A binder for the ketosteroid isomerase-like protein from Bacteroidota had to solve a problem of mixed chemistry. The site combined aromatic and aliphatic side chains, which favor burial, with polar groups and exposed loop backbone, which need hydrogen-bond partners once water is displaced. The designs were helical minibinders of 65 residues. All structures were computed, and every verdict on binding came from those models rather than from measurement.

Target sequence: MNTAQRNKECTLAFLKALEEMNAQKVADLFAENGKHINPYASGLFSEGAEGKDAIKAYWEPVFPNFEKMEFPVEEIYAMEDPSIVFTKFKGRIKLPNDAGWYENDYYATFKFDEEGKITEYVEIFNPITAARGFGLLDQIK

Starting binder: MTEEEARKLLRALKRAIQFFGISLNEDFVRRLFDKARESLGPEDEEEYQAARREFERYVEIRKRR

Predicted starting complex, target first:
């Protein structure tokens, strides 16, 4: 398996680990000091997490609050530098108490080390969609 | 804001904290709690304090990891 193919499979494994709501599996895909980066957090969300332990702590407390998570991949590309993967995917989270689904669109880049661990995950989501979905849009200035 | 608007904001914060936990920006959430507090009535005090404690618990979990 070449580097590009391995790294695309690891990217899919990351999204699968999220769908499984398994914070330890998510963290295990990262290098020891790998990073989750939210450049469009926009003052509403955390800007990310640094290190395996912080990445686990980023997800672990919230997974029990979700009924279901889906992250269908729409596009995935190994870049000219095969240590970098670009992907476009949707995120869908089933809300409790029959409140329906929260949905957003994502673009992301993944950077990998030579062992196939994620050194950097950059997540682009629509923060207006998120703020609207939870009734916080009026609080953005 | 009105007391009704503050109550709606508190409910929105509770829901967002339930779903996003420490993925929410700490300063943003704290400012919104403070803003809601200014207009909430005494009947909402227990709900306010419980929601704020839940959020701060997520923050403490993040710091210890």

In the starting model, the binder's first helix laid Phe19 and Phe20 against target Phe45, Phe66, Leu95, Tyr102 and Phe134. The following loop ran along target residues 43 to 46, the second helix met target Gln139, and the third approached the target helix bearing Ala57 and Pro61. Each step made one or more swaps in the incumbent, the best design up to that point.

The first step was Q18D, and its predicted outcome against the incumbent was a wash. On the first helix, aspartate kept glutamine's backbone hydrogen bond to target Asn65 but lost the packing against it, and binder Tyr58 lost its own hydrogen bond to Asn65. Those contacts apparently counted for little. The swap was not kept.

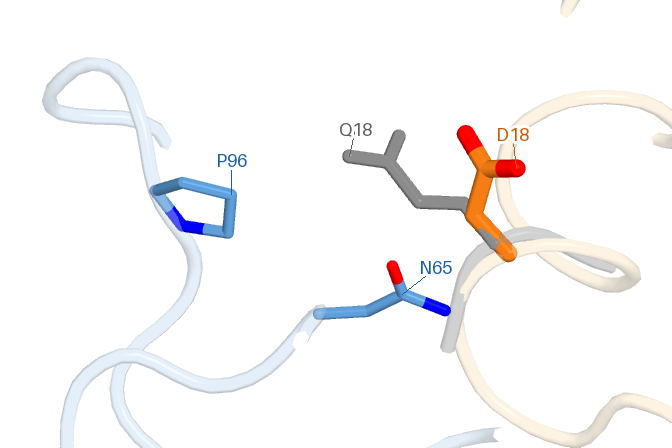
Q18D is shown with target Asn65 and Pro96; in the close-ups, the old side chain is gray, the new one orange and the target's residues blue. Only one of the repeated predictions is pictured each time, with dashes for its possible hydrogen bonds; the description keeps to bonds found in a majority of the models.

G21P together with L32Y left the binder weaker, by prediction. Gly21 in the loop had grazed target Val62, and Leu32 in the second helix had rested on target Gln139. The variant could not be placed with confidence, so neither proline's rigidity nor tyrosine's bulk could be singled out, and both were dropped.

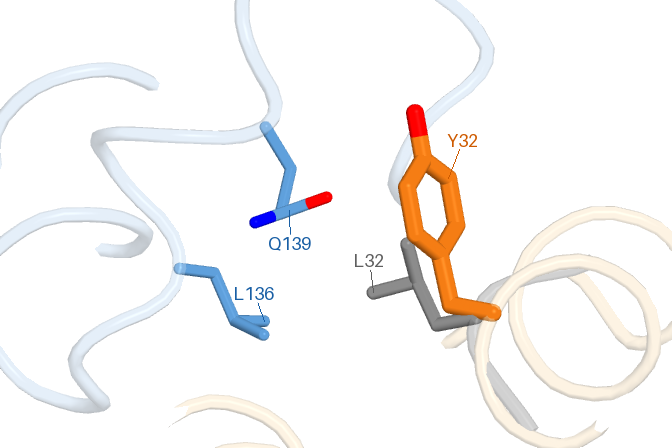
L32Y is shown with target Leu136 and Gln139.

The variant with L32F and Y58S was expected to bind less strongly and was discarded. It too lacked a reliable pose. Serine removed the third-helix ring that had lain on target Pro61 and hydrogen-bonded to Asn65. An aromatic residue at binder position 32 had now accompanied both losses, though never alone.

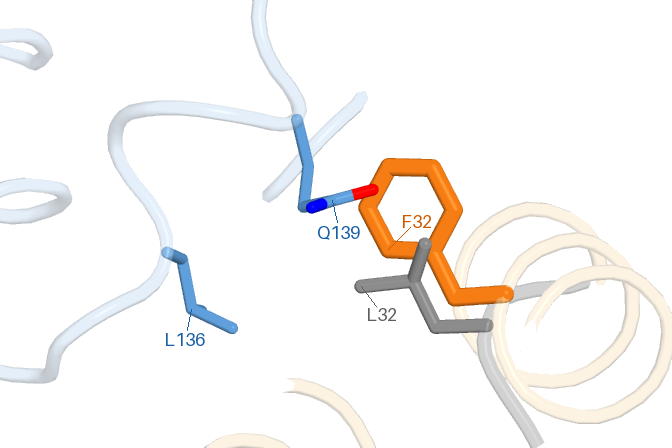
L32F is shown with target Leu136 and Gln139.

Carrying S23G, the binder formed a modelled interaction stronger than the incumbent's, and took its place. This loop position kept its backbone-to-backbone hydrogen bond with target Ser46 while giving up serine's contact with target Tyr58. Since no contact was gained, the benefit may have come from glycine's wider range of backbone angles.

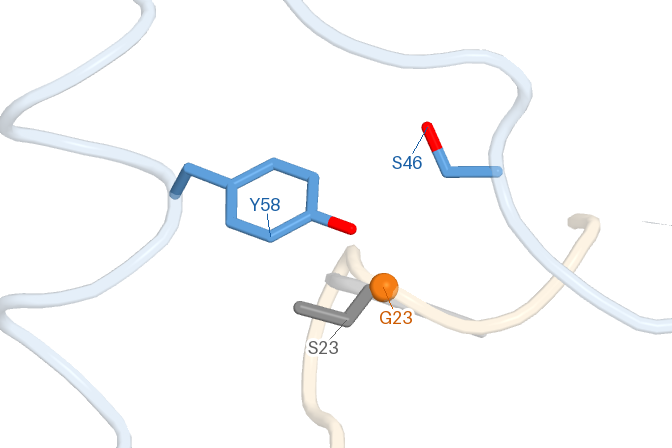
S23G is shown with target Ser46 and Tyr58.

The predicted effect of A12N with I22P was to strengthen binding, and both were carried forward. On the first helix, Ala12 had hardly reached the target, whereas asparagine packed against target Phe134 and Gly135 and hydrogen-bonded to the latter's backbone. In the loop, proline kept isoleucine's contact with target Tyr58 and added Pro61. Better reach and a stiffer loop were both plausible causes, and the step did not separate them.

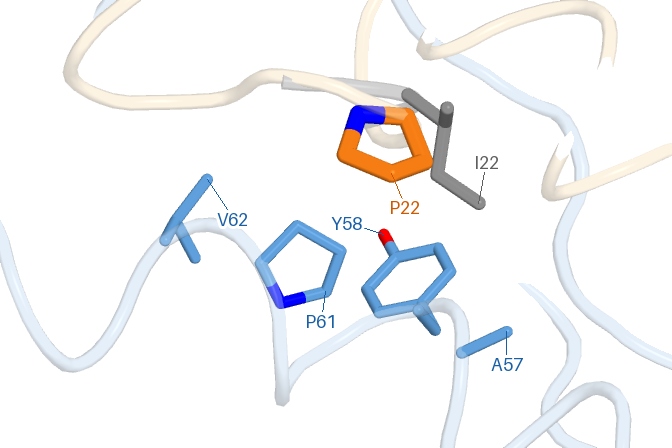
I22P is shown with target Ala57, Tyr58, Pro61 and Val62.

For Q18K with L24Y, the computed result was a loss. Lysine kept the backbone hydrogen bond to target Asn65 without glutamine's packing. Tyrosine, in the loop, stayed on target Phe45 and reached Leu136, but binder Phe20 came away from target Phe45 and Phe134. The larger ring may have displaced its neighbor, although lysine's share was unknown. Neither swap survived.

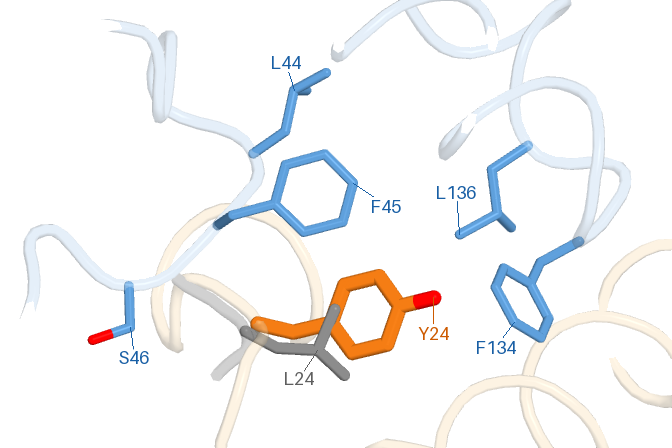
L24Y is shown with target Leu44, Phe45, Ser46, Phe134 and Leu136.

R65A made a stronger binder in the models and became the incumbent. Arginine at the binder's C-terminus had lain against target Asp53, while alanine settled on target Ala54. A methyl group perhaps suited that small nonpolar surface better than a long, charged side chain that was costly to immobilize and desolvate.

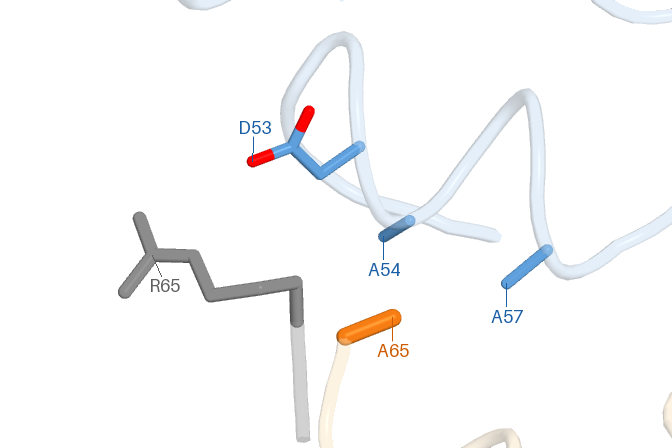
R65A is shown with target Asp53, Ala54 and Ala57.

The N25L variant was predicted to bind less strongly and was set aside. Like asparagine, leucine at this loop position packed against target Gly43, Leu44 and Phe45 and made a backbone hydrogen bond with Leu44. The contacts did not explain the loss; asparagine may simply have favored the loop's shape.

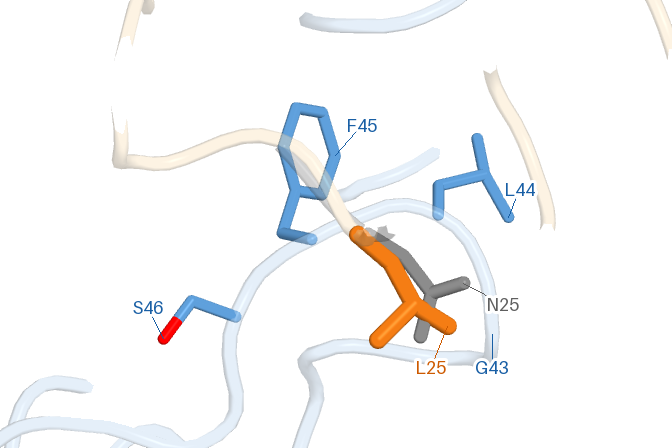
N25L is shown with target Gly43, Leu44, Phe45 and Ser46.

With Q18D and R62M, the computed interaction exceeded that of the incumbent, and both swaps stayed. Aspartate again retained only the backbone hydrogen bond to target Asn65. On the third helix, Arg62 had by then merely brushed target Ser46, whereas methionine lay across target Ala54 and Ala57, a natural surface for a flexible nonpolar chain. Q18D alone had been neutral, which pointed to methionine, although that test had used an earlier design.

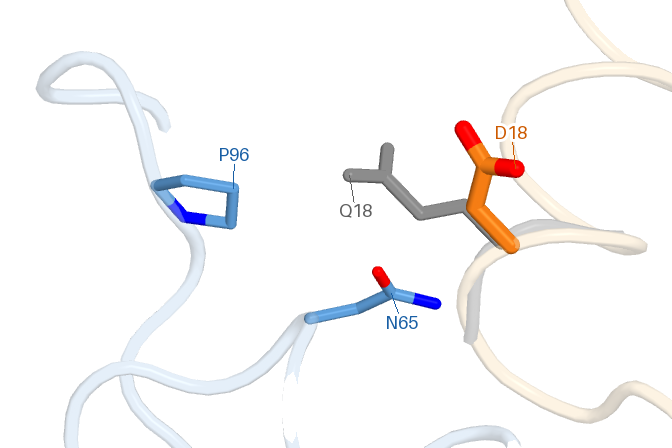
Q18D is shown with target Asn65 and Pro96.

L9M left predicted binding about as it was. Both side chains reached from the first helix to target Gln139, a contact that apparently did not distinguish branched from unbranched. Leu9 remained.

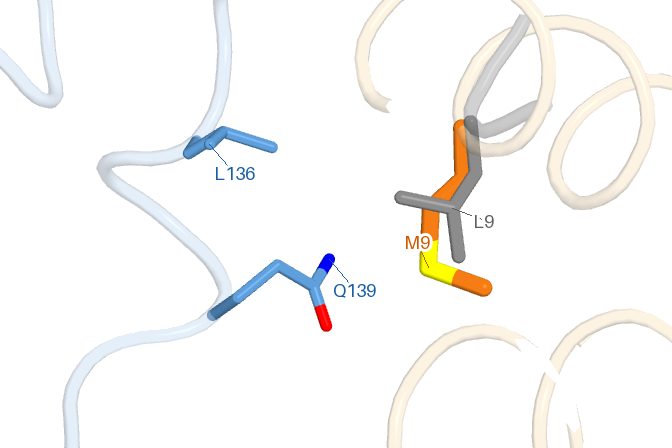
L9M is shown with target Leu136 and Gln139.

The modelled outcome of P22L was a large loss. Proline had sat against target Tyr58, but leucine only skimmed Ser46, Ala57 and Tyr58. A larger hydrophobic residue thus made poorer contact, suggesting that proline's compact ring and constrained backbone positioned the loop. Pro22 was retained.

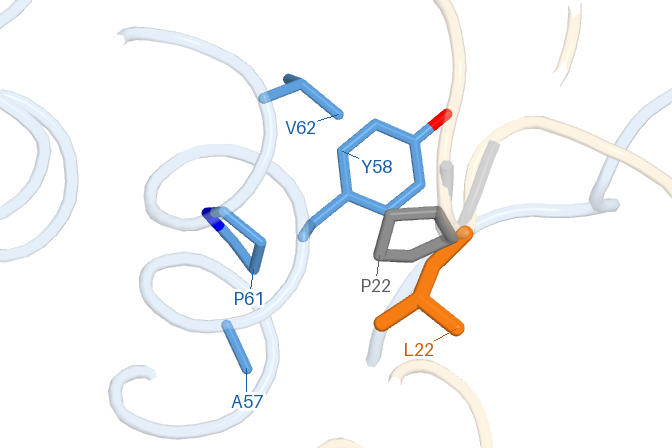
P22L is shown with target Ala57, Tyr58, Pro61 and Val62.

I61L gave a binder expected to be about as good as the incumbent. Isoleucine on the third helix had been in marginal contact with target Ala57 and Pro61, and leucine packed against Ala57. The closer contact brought no evident advantage, so Ile61 stayed.

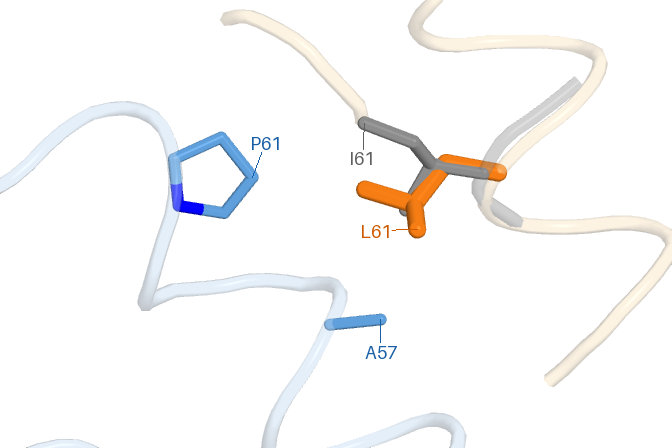
I61L is shown with target Ala57 and Pro61.

According to the prediction, the M62L variant bound less strongly. Leucine held target Ala54 but lost Ala57. Nonpolar character alone was apparently insufficient, and methionine, which was kept, seemed to have the reach to cover both alanines.

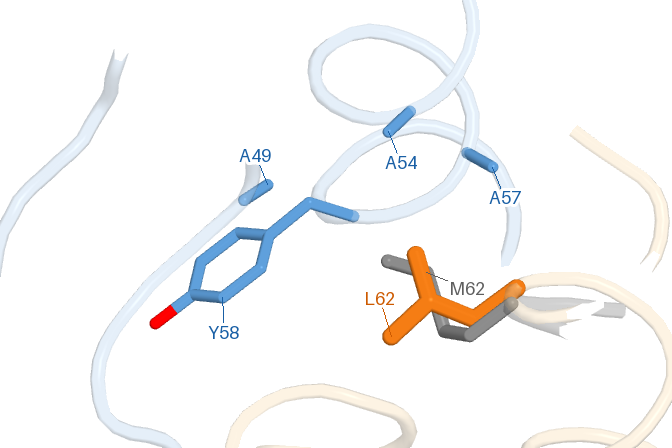
M62L is shown with target Ala49, Ala54, Ala57 and Tyr58.

Bearing N12I, the binder made a stronger computed interaction and replaced the incumbent. Isoleucine still packed against target Gly135 but gave up the hydrogen bond and the contact with Phe134. Elsewhere, binder Ala16 left target Phe134, while binder Pro22, Phe28 and Ala65 gained target Pro61, Leu136 and Asp53, respectively. The hydrogen bond may have barely repaid the cost of desolvating asparagine, or the whole binder may have seated better.

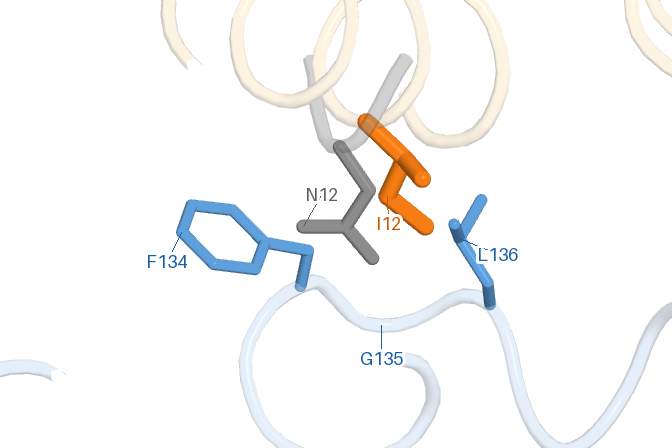
N12I is shown with target Phe134, Gly135 and Leu136.

What L24N did to predicted binding was weaken it greatly. Leucine had covered target Phe45, and with asparagine no trustworthy pose emerged. A polar amide was presumably a poor partner for that aromatic surface, and Leu24 remained.

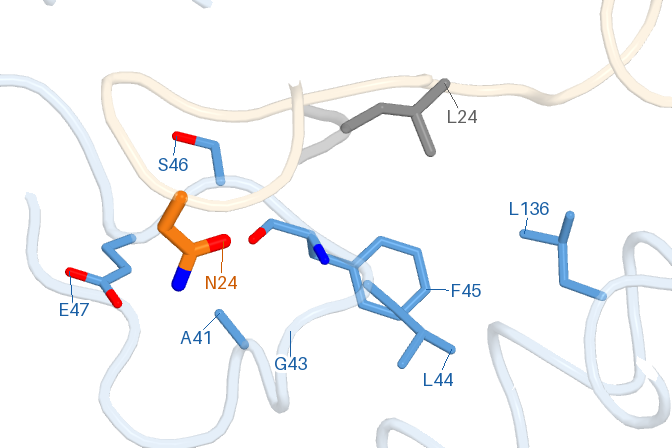
L24N, laid onto the earlier design's pose, is shown with target Ala41, Gly43, Leu44, Phe45, Ser46, Glu47 and Leu136.

F20Y with G23K came out as a predicted loss against the incumbent. Tyrosine preserved the packing on target Phe45 and Phe134 and added hydrogen bonds to Tyr102 and the backbone of Ala130. Lysine kept the backbone bond to target Ser46 and added contacts with Tyr58 and Trp59. Burying a hydroxyl or taking glycine out of the loop could each have outweighed these additions. Both swaps were rejected.

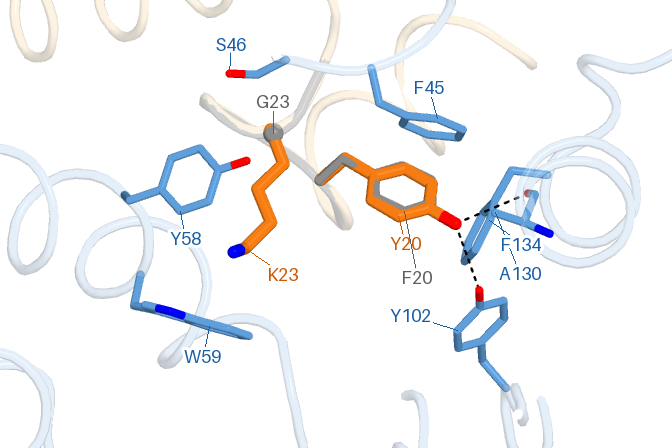
F20Y and G23K are shown with target Phe45, Ser46, Tyr58, Trp59, Tyr102, Ala130 and Phe134.

The best design was therefore the incumbent established by N12I. It differed from the start by A12I, Q18D, I22P, S23G, R62M and R65A, had a confidently modelled interface, and was predicted to bind far more strongly.

Final binder: MTEEEARKLLRILKRAIDFFGPGLNEDFVRRLFDKARESLGPEDEEEYQAARREFERYVEIMKRA

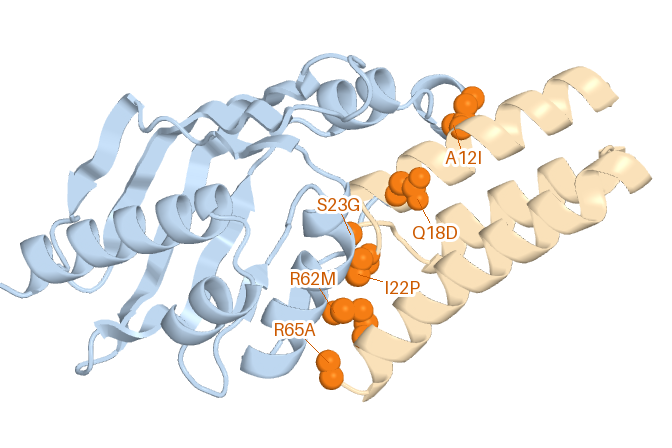
The final complex is shown with the target in pale blue, the binder in pale orange and the side chains that differ from the start as orange spheres.

For this target, the predictions favored a nonpolar center beside a precisely shaped loop. Binder Phe19 and Phe20 occupied the aromatic patch around target Phe45 and Phe134, though neither was varied alone. The loop did best with rigid Pro22 against target Tyr58 and Pro61, hydrophobic Leu24 on target Phe45, and Gly23 and Asn25 pairing their backbones with target Ser46 and Leu44. Around this center, the models preferred isoleucine at binder position 12 over target Gly135, flexible methionine at 62 across target Ala54 and Ala57, and small alanine at 65. Binder positions 9, 18 and 61 tolerated modest changes.

The predictions argued against leucine at binder positions 22, 25 and 62, and against a polar amide at 24. Aromatics at 24 or 32, tyrosine at 20, proline at 21, lysine at 18 or 23 and serine at 58 were also suspect, but only from paired swaps. Added contacts and hydrogen bonds were unreliable guides, and the models more often rewarded a side chain whose shape and polarity suited its surroundings.